Designing a minibinder against cyclic pyranopterin monophosphate synthase

A helix with exposed nonpolar side chains poses a double problem: a binder must cover the greasy surface while accommodating the charges and backbone groups around it. This site on bacterial cyclic pyranopterin monophosphate synthase has such a helix, bearing an arginine and a lysine, beside a loop that carries an aspartate. Nothing here is assayed; all structures and effects on binding are a model's predictions.

Target sequence: MTAHLTHINSNGEAHMVDVSPKKETKRIAQAEGFISMKPETLALIESGETKKGDVLACARIAGIMAAKKTSDLIPLCHPLMLTNVEVTCQPHHPTSPDDACGIRVEATCALVGKTGVEMEALTAASVACLTVYDMCKAVDRGMEIQEVHLLHKEGGKSGTWDRKSENV

Starting binder, 81 residues: GMSEEEKKQQQFEIASAILKIFLGEPSESVLRQLKKLIEDNELPDIEQPLMNLLMNNYPEVDETLAKEIAILFLSEVKRAQ

Backbone model:
């Protein structure tokens, strides 16, 4: 919604063709990851009784920071000035015997620019999961990071992509 | 229980540790600002001043990251006090 183009007002109402040369558009990407764990490990995280501190808060911070440092990790990614990074960590309690117990991480990244932010969202979700593992590994070495994948992107020439519309 | 001075010192130590973990060793200037901020404010009212301190001293910290760090600080103080 917010136009990035320079000294044009934030409403974008003064459509001056010549400022369009930057052709910067809003780009959004959302990714998720899941880290599976024993039920007792999840209970410890939810109770806040972990010895290493607030696991989910630390994971959110680490994910946000990782999004901003993606070009340091992924060699073909250029540095980007993200306008927004949000990370959520949601405990998941199984609803059936085949359902995994764990934490679902979602990361949303946005900028106004010429490049999509899928890698930033994926990196954020991945590092948040790694942070959960690191903080809890003493009590649950068997945790698994699963299902790191893109959920949604919008903007750019290729337009919108949505994992939900690709249900199989 | 802990005196008010002891509580403030503990808050300073918690905040310093959080900054060290996520943003690197704080400069002496940042530590002085943090000490004064903790002395001048009460929980939970310290959230916005802490966010401002972070954003003013760390260009990589935007409002969302500042908010998450402040939330962590408040959570860890609550666990300790």

The binder's fourth helix lays L65, E68, I69 and L72 along the target helix, joined by F22 from its first helix. Binder E68 and D62 form salt bridges with target R60 and K68, respectively, while binder S75, E76 and R79 hydrogen-bond to the target loop. Each step alters the baseline, the best design so far, and all substitutions are in the binder.

1. Should L65F + E68M + L72F be made, predicted recognition of the target deteriorates sharply. The original side chains together cover target A57, C58, R60, I61, I64 and M65, and the variant has no reliable placement. Methionine cannot keep the salt bridge to R60, and the rings may crowd the interface. The starting design remains the baseline.

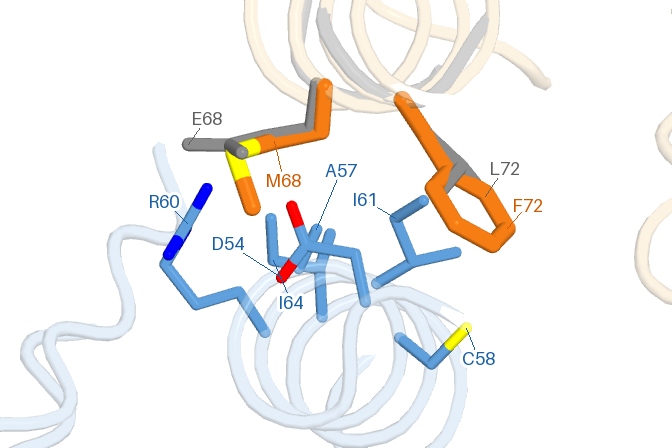
L72F and E68M near target A57, C58, R60 and I61, with old side chains gray, new ones orange and target residues blue. Only one of the repeated predictions is pictured each time, with dashes for its possible hydrogen bonds; the description keeps to bonds found in a majority of the models.

2. The L65F + E68W + I71D form is predicted to perform far worse than the baseline. Tryptophan removes the charge paired with target R60, and aspartate replaces an isoleucine that only grazes that arginine. The relocated acid offers no evident rescue, though without a dependable pose the three effects cannot be separated.

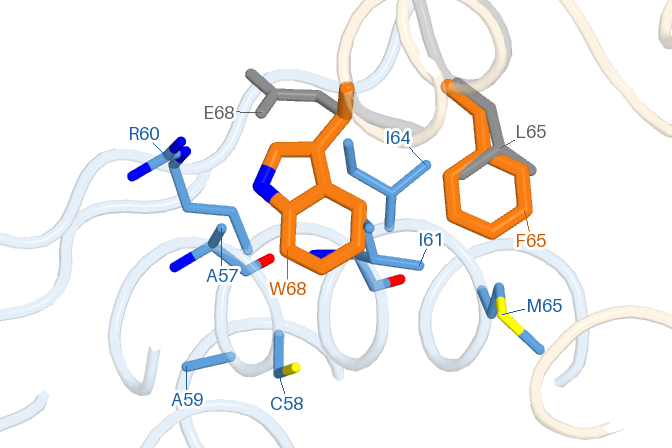
E68W and L65F beside target R60, I61, I64 and M65.

3. Note on E13D + P49V + L72W: predicted binding goes down steeply. Binder E13 and P49 have no lasting target contacts, whereas L72 nestles against target A57, C58 and I61. An oversized indole there is a plausible reason that the model cannot place the variant, but the other substitutions could affect the fold.

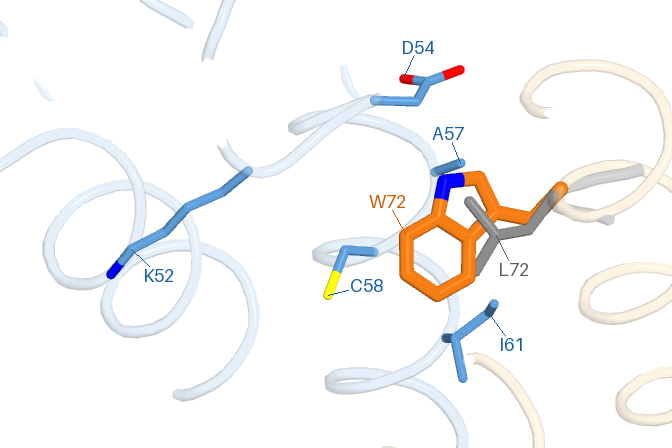
L72W beside target A57, C58 and I61.

4. With F22E + E68D + E76R, recognition is expected to deteriorate greatly. A charge replaces the ring covering target C58, I61 and M65, the acid reaching target R60 shortens, and the side chain bonded to the backbone of target D54 reverses its charge. Any of these could explain why the docking becomes uncertain.

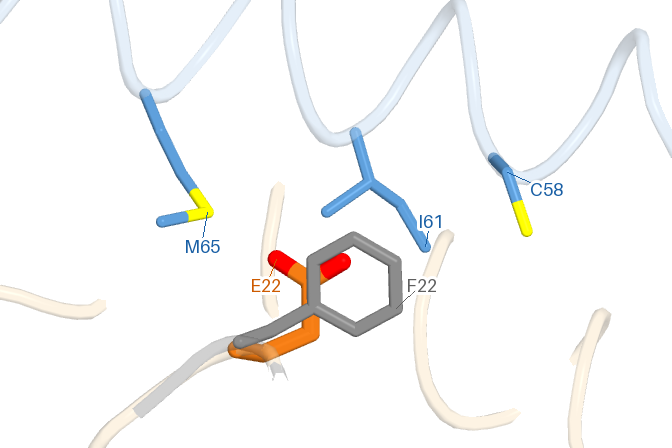
F22E beside target C58, I61 and M65.

5. The E60K + I69V + L72V form performs far below the baseline in the model. Both valines offer less surface than the residues that lay against target I61, and the new lysine in the binder loop may repel target K68, which E60 brushed. No clear pose emerges to test either inference.

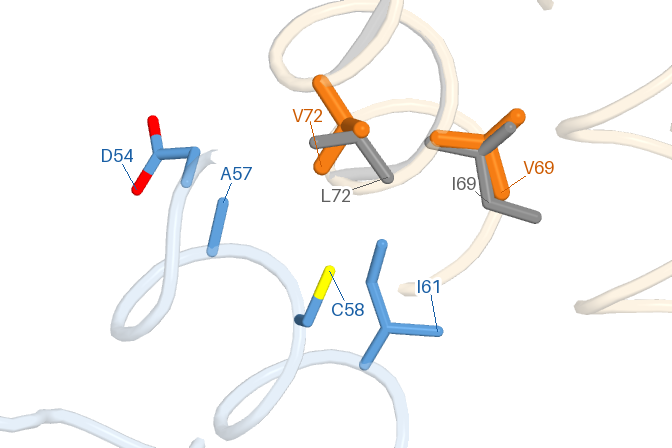
L72V and I69V beside target A57, C58 and I61.

6. For P44E + P59S + I69Q, computed binding drops heavily. Glutamine brings a polar amide to the spot where isoleucine met target I61, probably a poor match for hydrocarbon. The two loop prolines make no steady target contact, but losing them may loosen the binder, which has no settled position on the target.

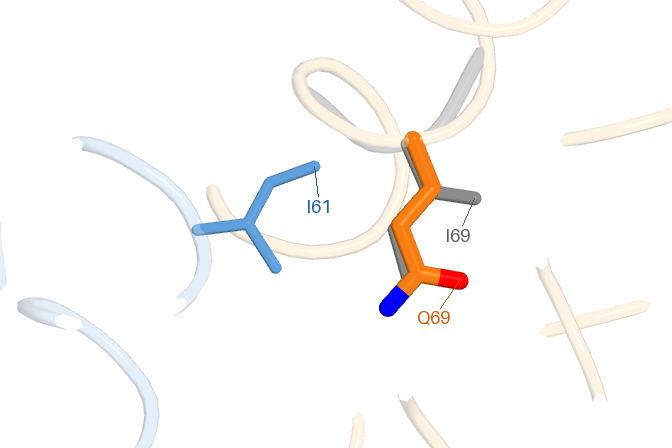
I69Q beside target I61.

7. Should I69F be made, predicted recognition improves. Phenylalanine rests on target I61 just as isoleucine did, so the gain involves no new partner. The broad ring may cover that side chain more fully. Because the substitution is made alone, it earns the credit, and it joins the baseline.

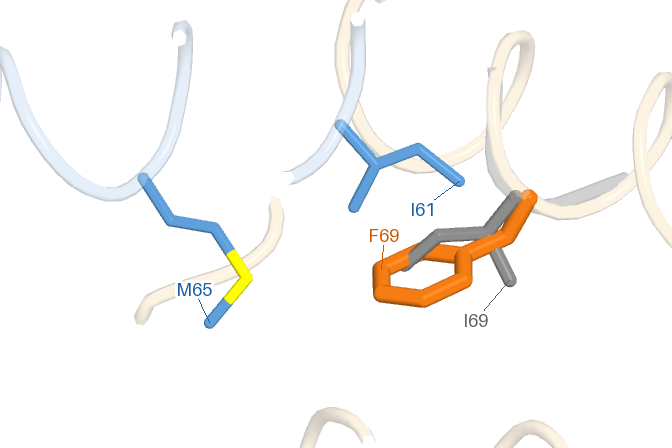
I69F near target I61 and M65.

8. The T64S + F69W + E76D form is modelled as far worse than the new baseline. Binder T64 only skims target I64, N84 and V85. The likelier causes of the unresolved pose are that tryptophan is too bulky over target I61, or that aspartate is too short to reach target G53 and the D54 backbone.

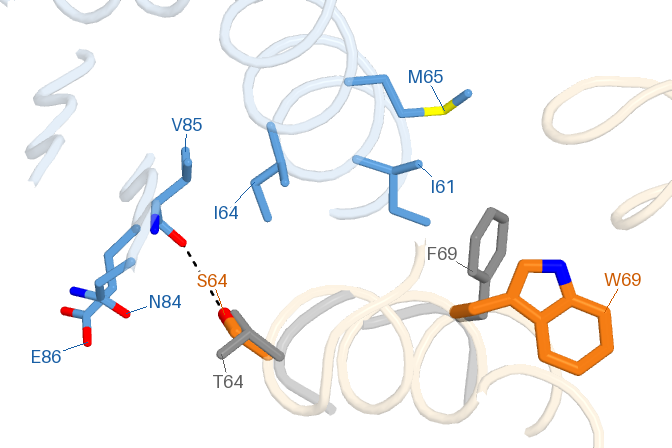
T64S and F69W near target I61, I64, N84 and V85.

9. Note on D45S + L53F + F69Q: expected binding falls a long way. Neither D45, in a binder loop, nor L53, in its third helix, holds a target contact. Suspicion therefore falls on exchanging the ring over target I61 for an amide, although the variant's own contacts cannot be assigned.

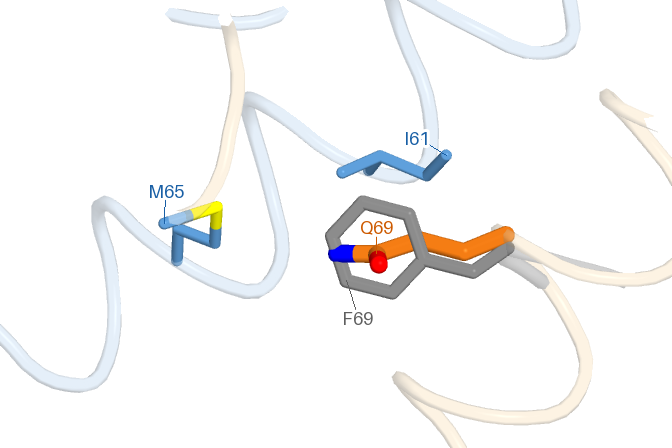
F69Q near target I61 and M65.

10. If Q11E + K35E + F69Q is introduced, modelled recognition deteriorates severely. Binder Q11 and K35 do not engage the target steadily. Glutamine at position 69 now accompanies the loss of a credible pose alongside three different pairs of substitutions, strengthening the inference that target I61 needs a nonpolar partner.

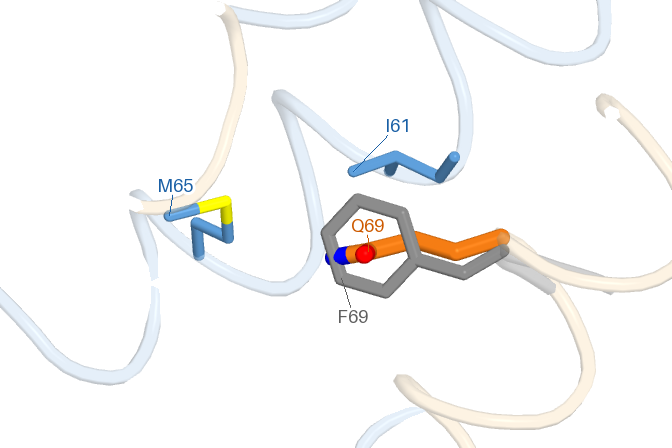
F69Q with target I61 and M65.

11. Against the target, the E60D + E76Y + R79L form is predicted to fare far worse than the baseline. Leucine cannot reproduce the hydrogen bonds from binder R79 to the backbone of target G48 and T50, and tyrosine removes the carboxylate at target D54. These losses probably outweigh shortening E60, but the bound arrangement is uncertain.

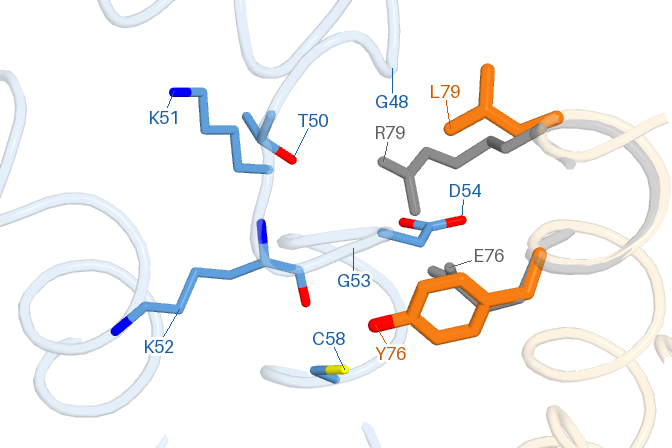
E76Y and R79L beside target G48, T50, G53 and D54.

12. For D62H, predicted binding plunges. The aspartate in this binder loop forms a salt bridge with target K68, which a mostly neutral histidine cannot sustain. This substitution alone leaves the binder without a convincing placement, suggesting that the charge pair helps anchor this end of the interface.

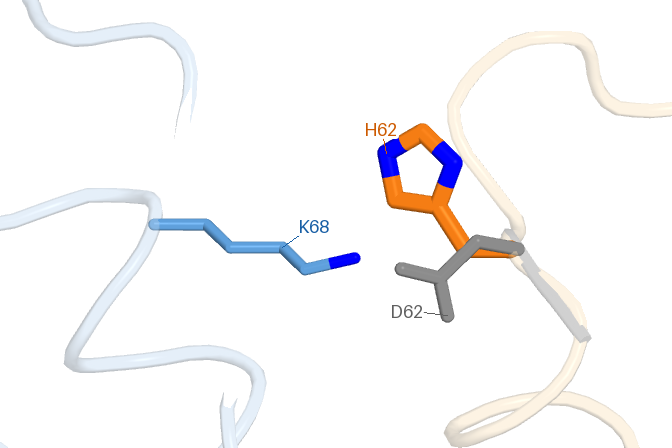
D62H beside target K68.

13. Should L72I be made, computed recognition deteriorates drastically. Leucine fits against target A57, C58 and I61, yet its isomer yields no trustworthy complex. Size and hydrophobicity hardly change, so shape is the likely issue: isoleucine branches nearer the backbone and is also less favorable in a helix.

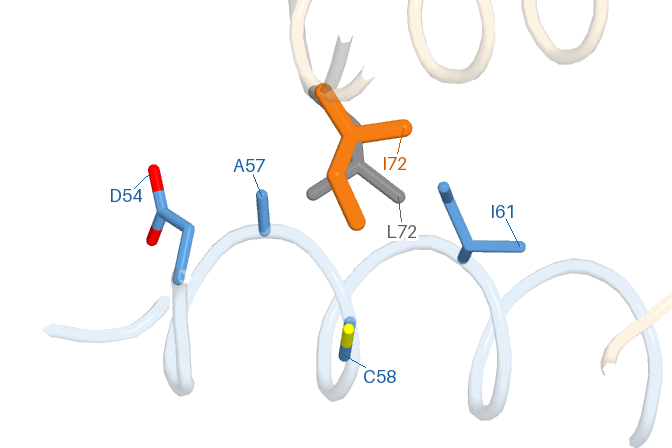
L72I beside target A57, C58 and I61.

14. The E60D + D62G + F69M form performs far worse than the baseline in prediction. Here the binder stays docked: M69 lies on target I61, and D60 gains a backbone hydrogen bond to target K68. However, G62 scarcely reaches that lysine. The missing salt bridge may explain the decline, as may the missing ring.

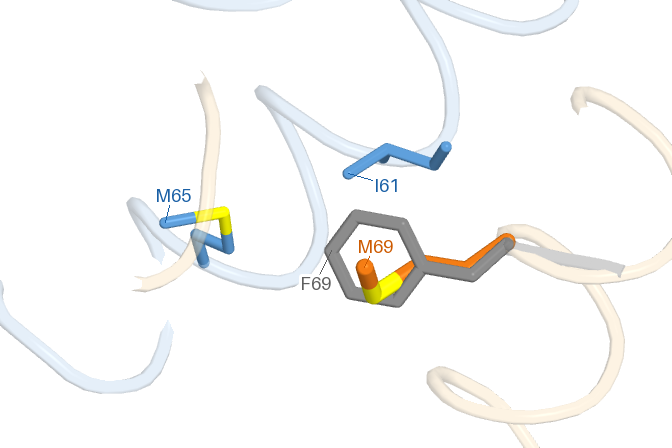
F69M near target I61 and M65.

15. Note on L65F: modelled binding goes down sharply. In the baseline, leucine sits against target I61, I64 and M65, while the phenylalanine variant has no definite pose. The space probably cannot accept a rigid ring, even though one suits binder position 69, a helical turn away.

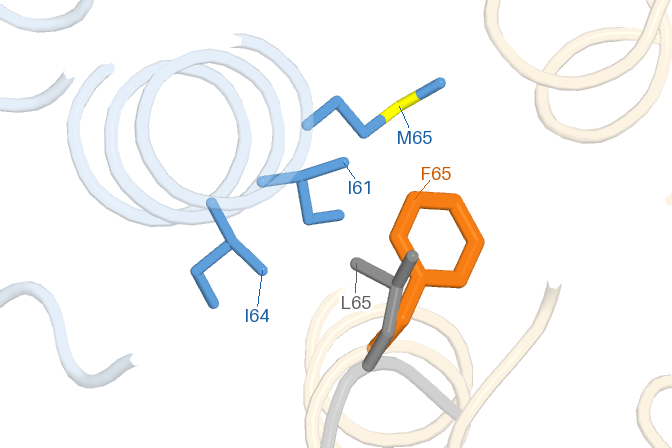
L65F beside target I61, I64 and M65.

16. With I21M + A70V + A80S, recognition is predicted to improve. M21, in the binder's first helix, makes a glancing contact with target C58 that isoleucine lacked. Binder positions 70 and 80 have no steady target contact before or after. The contacts do little to explain the gain, and no single substitution can be credited. All three enter the baseline.

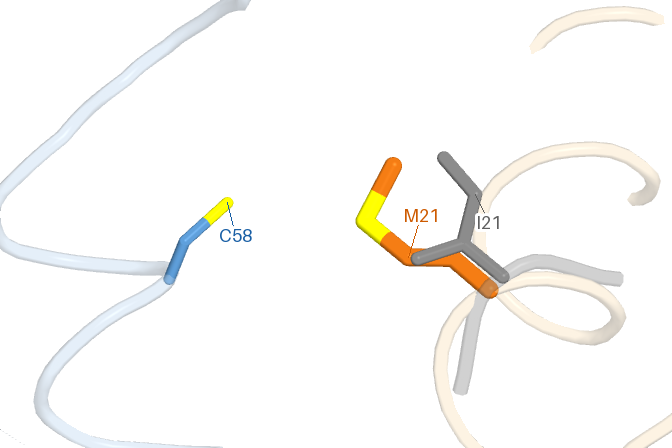
I21M near target C58.

17. The E76A form is expected to perform worse than this baseline. Glutamate leans on target G53 and hydrogen-bonds to the backbone of target D54, and alanine keeps neither contact. The binder still docks, so these interactions appear useful without being essential to its placement.

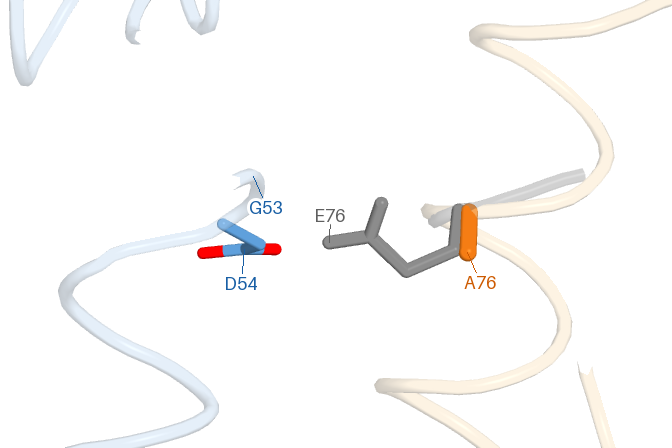
E76A near target G53 and D54.

18. For F22M, computed binding falls steeply. The ring spans target C58, I61, A62 and M65, and with methionine the model finds no secure fit. A slender, flexible chain probably cannot replace that broad face, despite being nonpolar too.

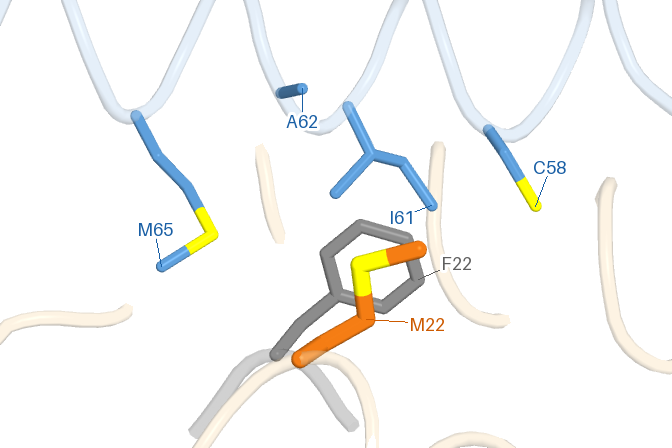
F22M beside target C58, I61, A62 and M65.

The best design is that of step 16, carrying I21M + I69F + A70V + A80S. It is predicted to be far better than the start, and its interface is modelled with confidence.

Final binder: GMSEEEKKQQQFEIASAILKMFLGEPSESVLRQLKKLIEDNELPDIEQPLMNLLMNNYPEVDETLAKEFVILFLSEVKRSQ

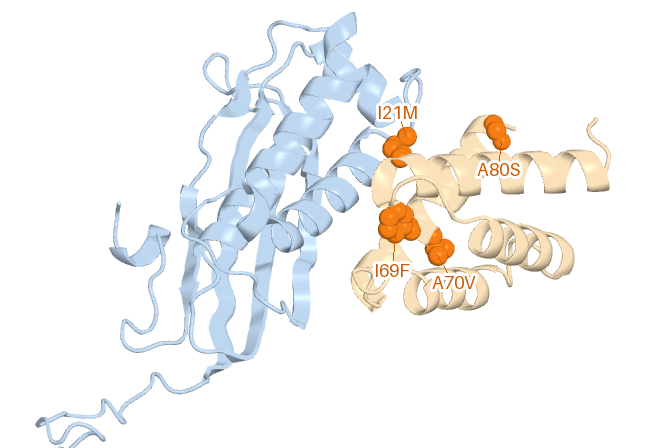
The final complex, with the target pale blue, the binder pale orange and side chains that differ from the start as orange spheres.

The predictions favor a closely fitted nonpolar center around target I61, with phenylalanine at binder positions 22 and 69 and leucine at 65 and 72. Around it they favor binder D62 paired with target K68, and binder E76 reaching the backbone of target D54. The favored design also keeps binder E68 against target R60 and binder S75 and R79 on the target loop, although E68 and R79 are changed only in combinations and S75 is untested.

They argue against assuming that nonpolar residues are interchangeable: methionine at binder position 22, phenylalanine at 65 and isoleucine at 72 each carry a large predicted cost. They also disfavor giving up the acids at 62 and 76 and, on less direct evidence, placing a polar side chain at 69.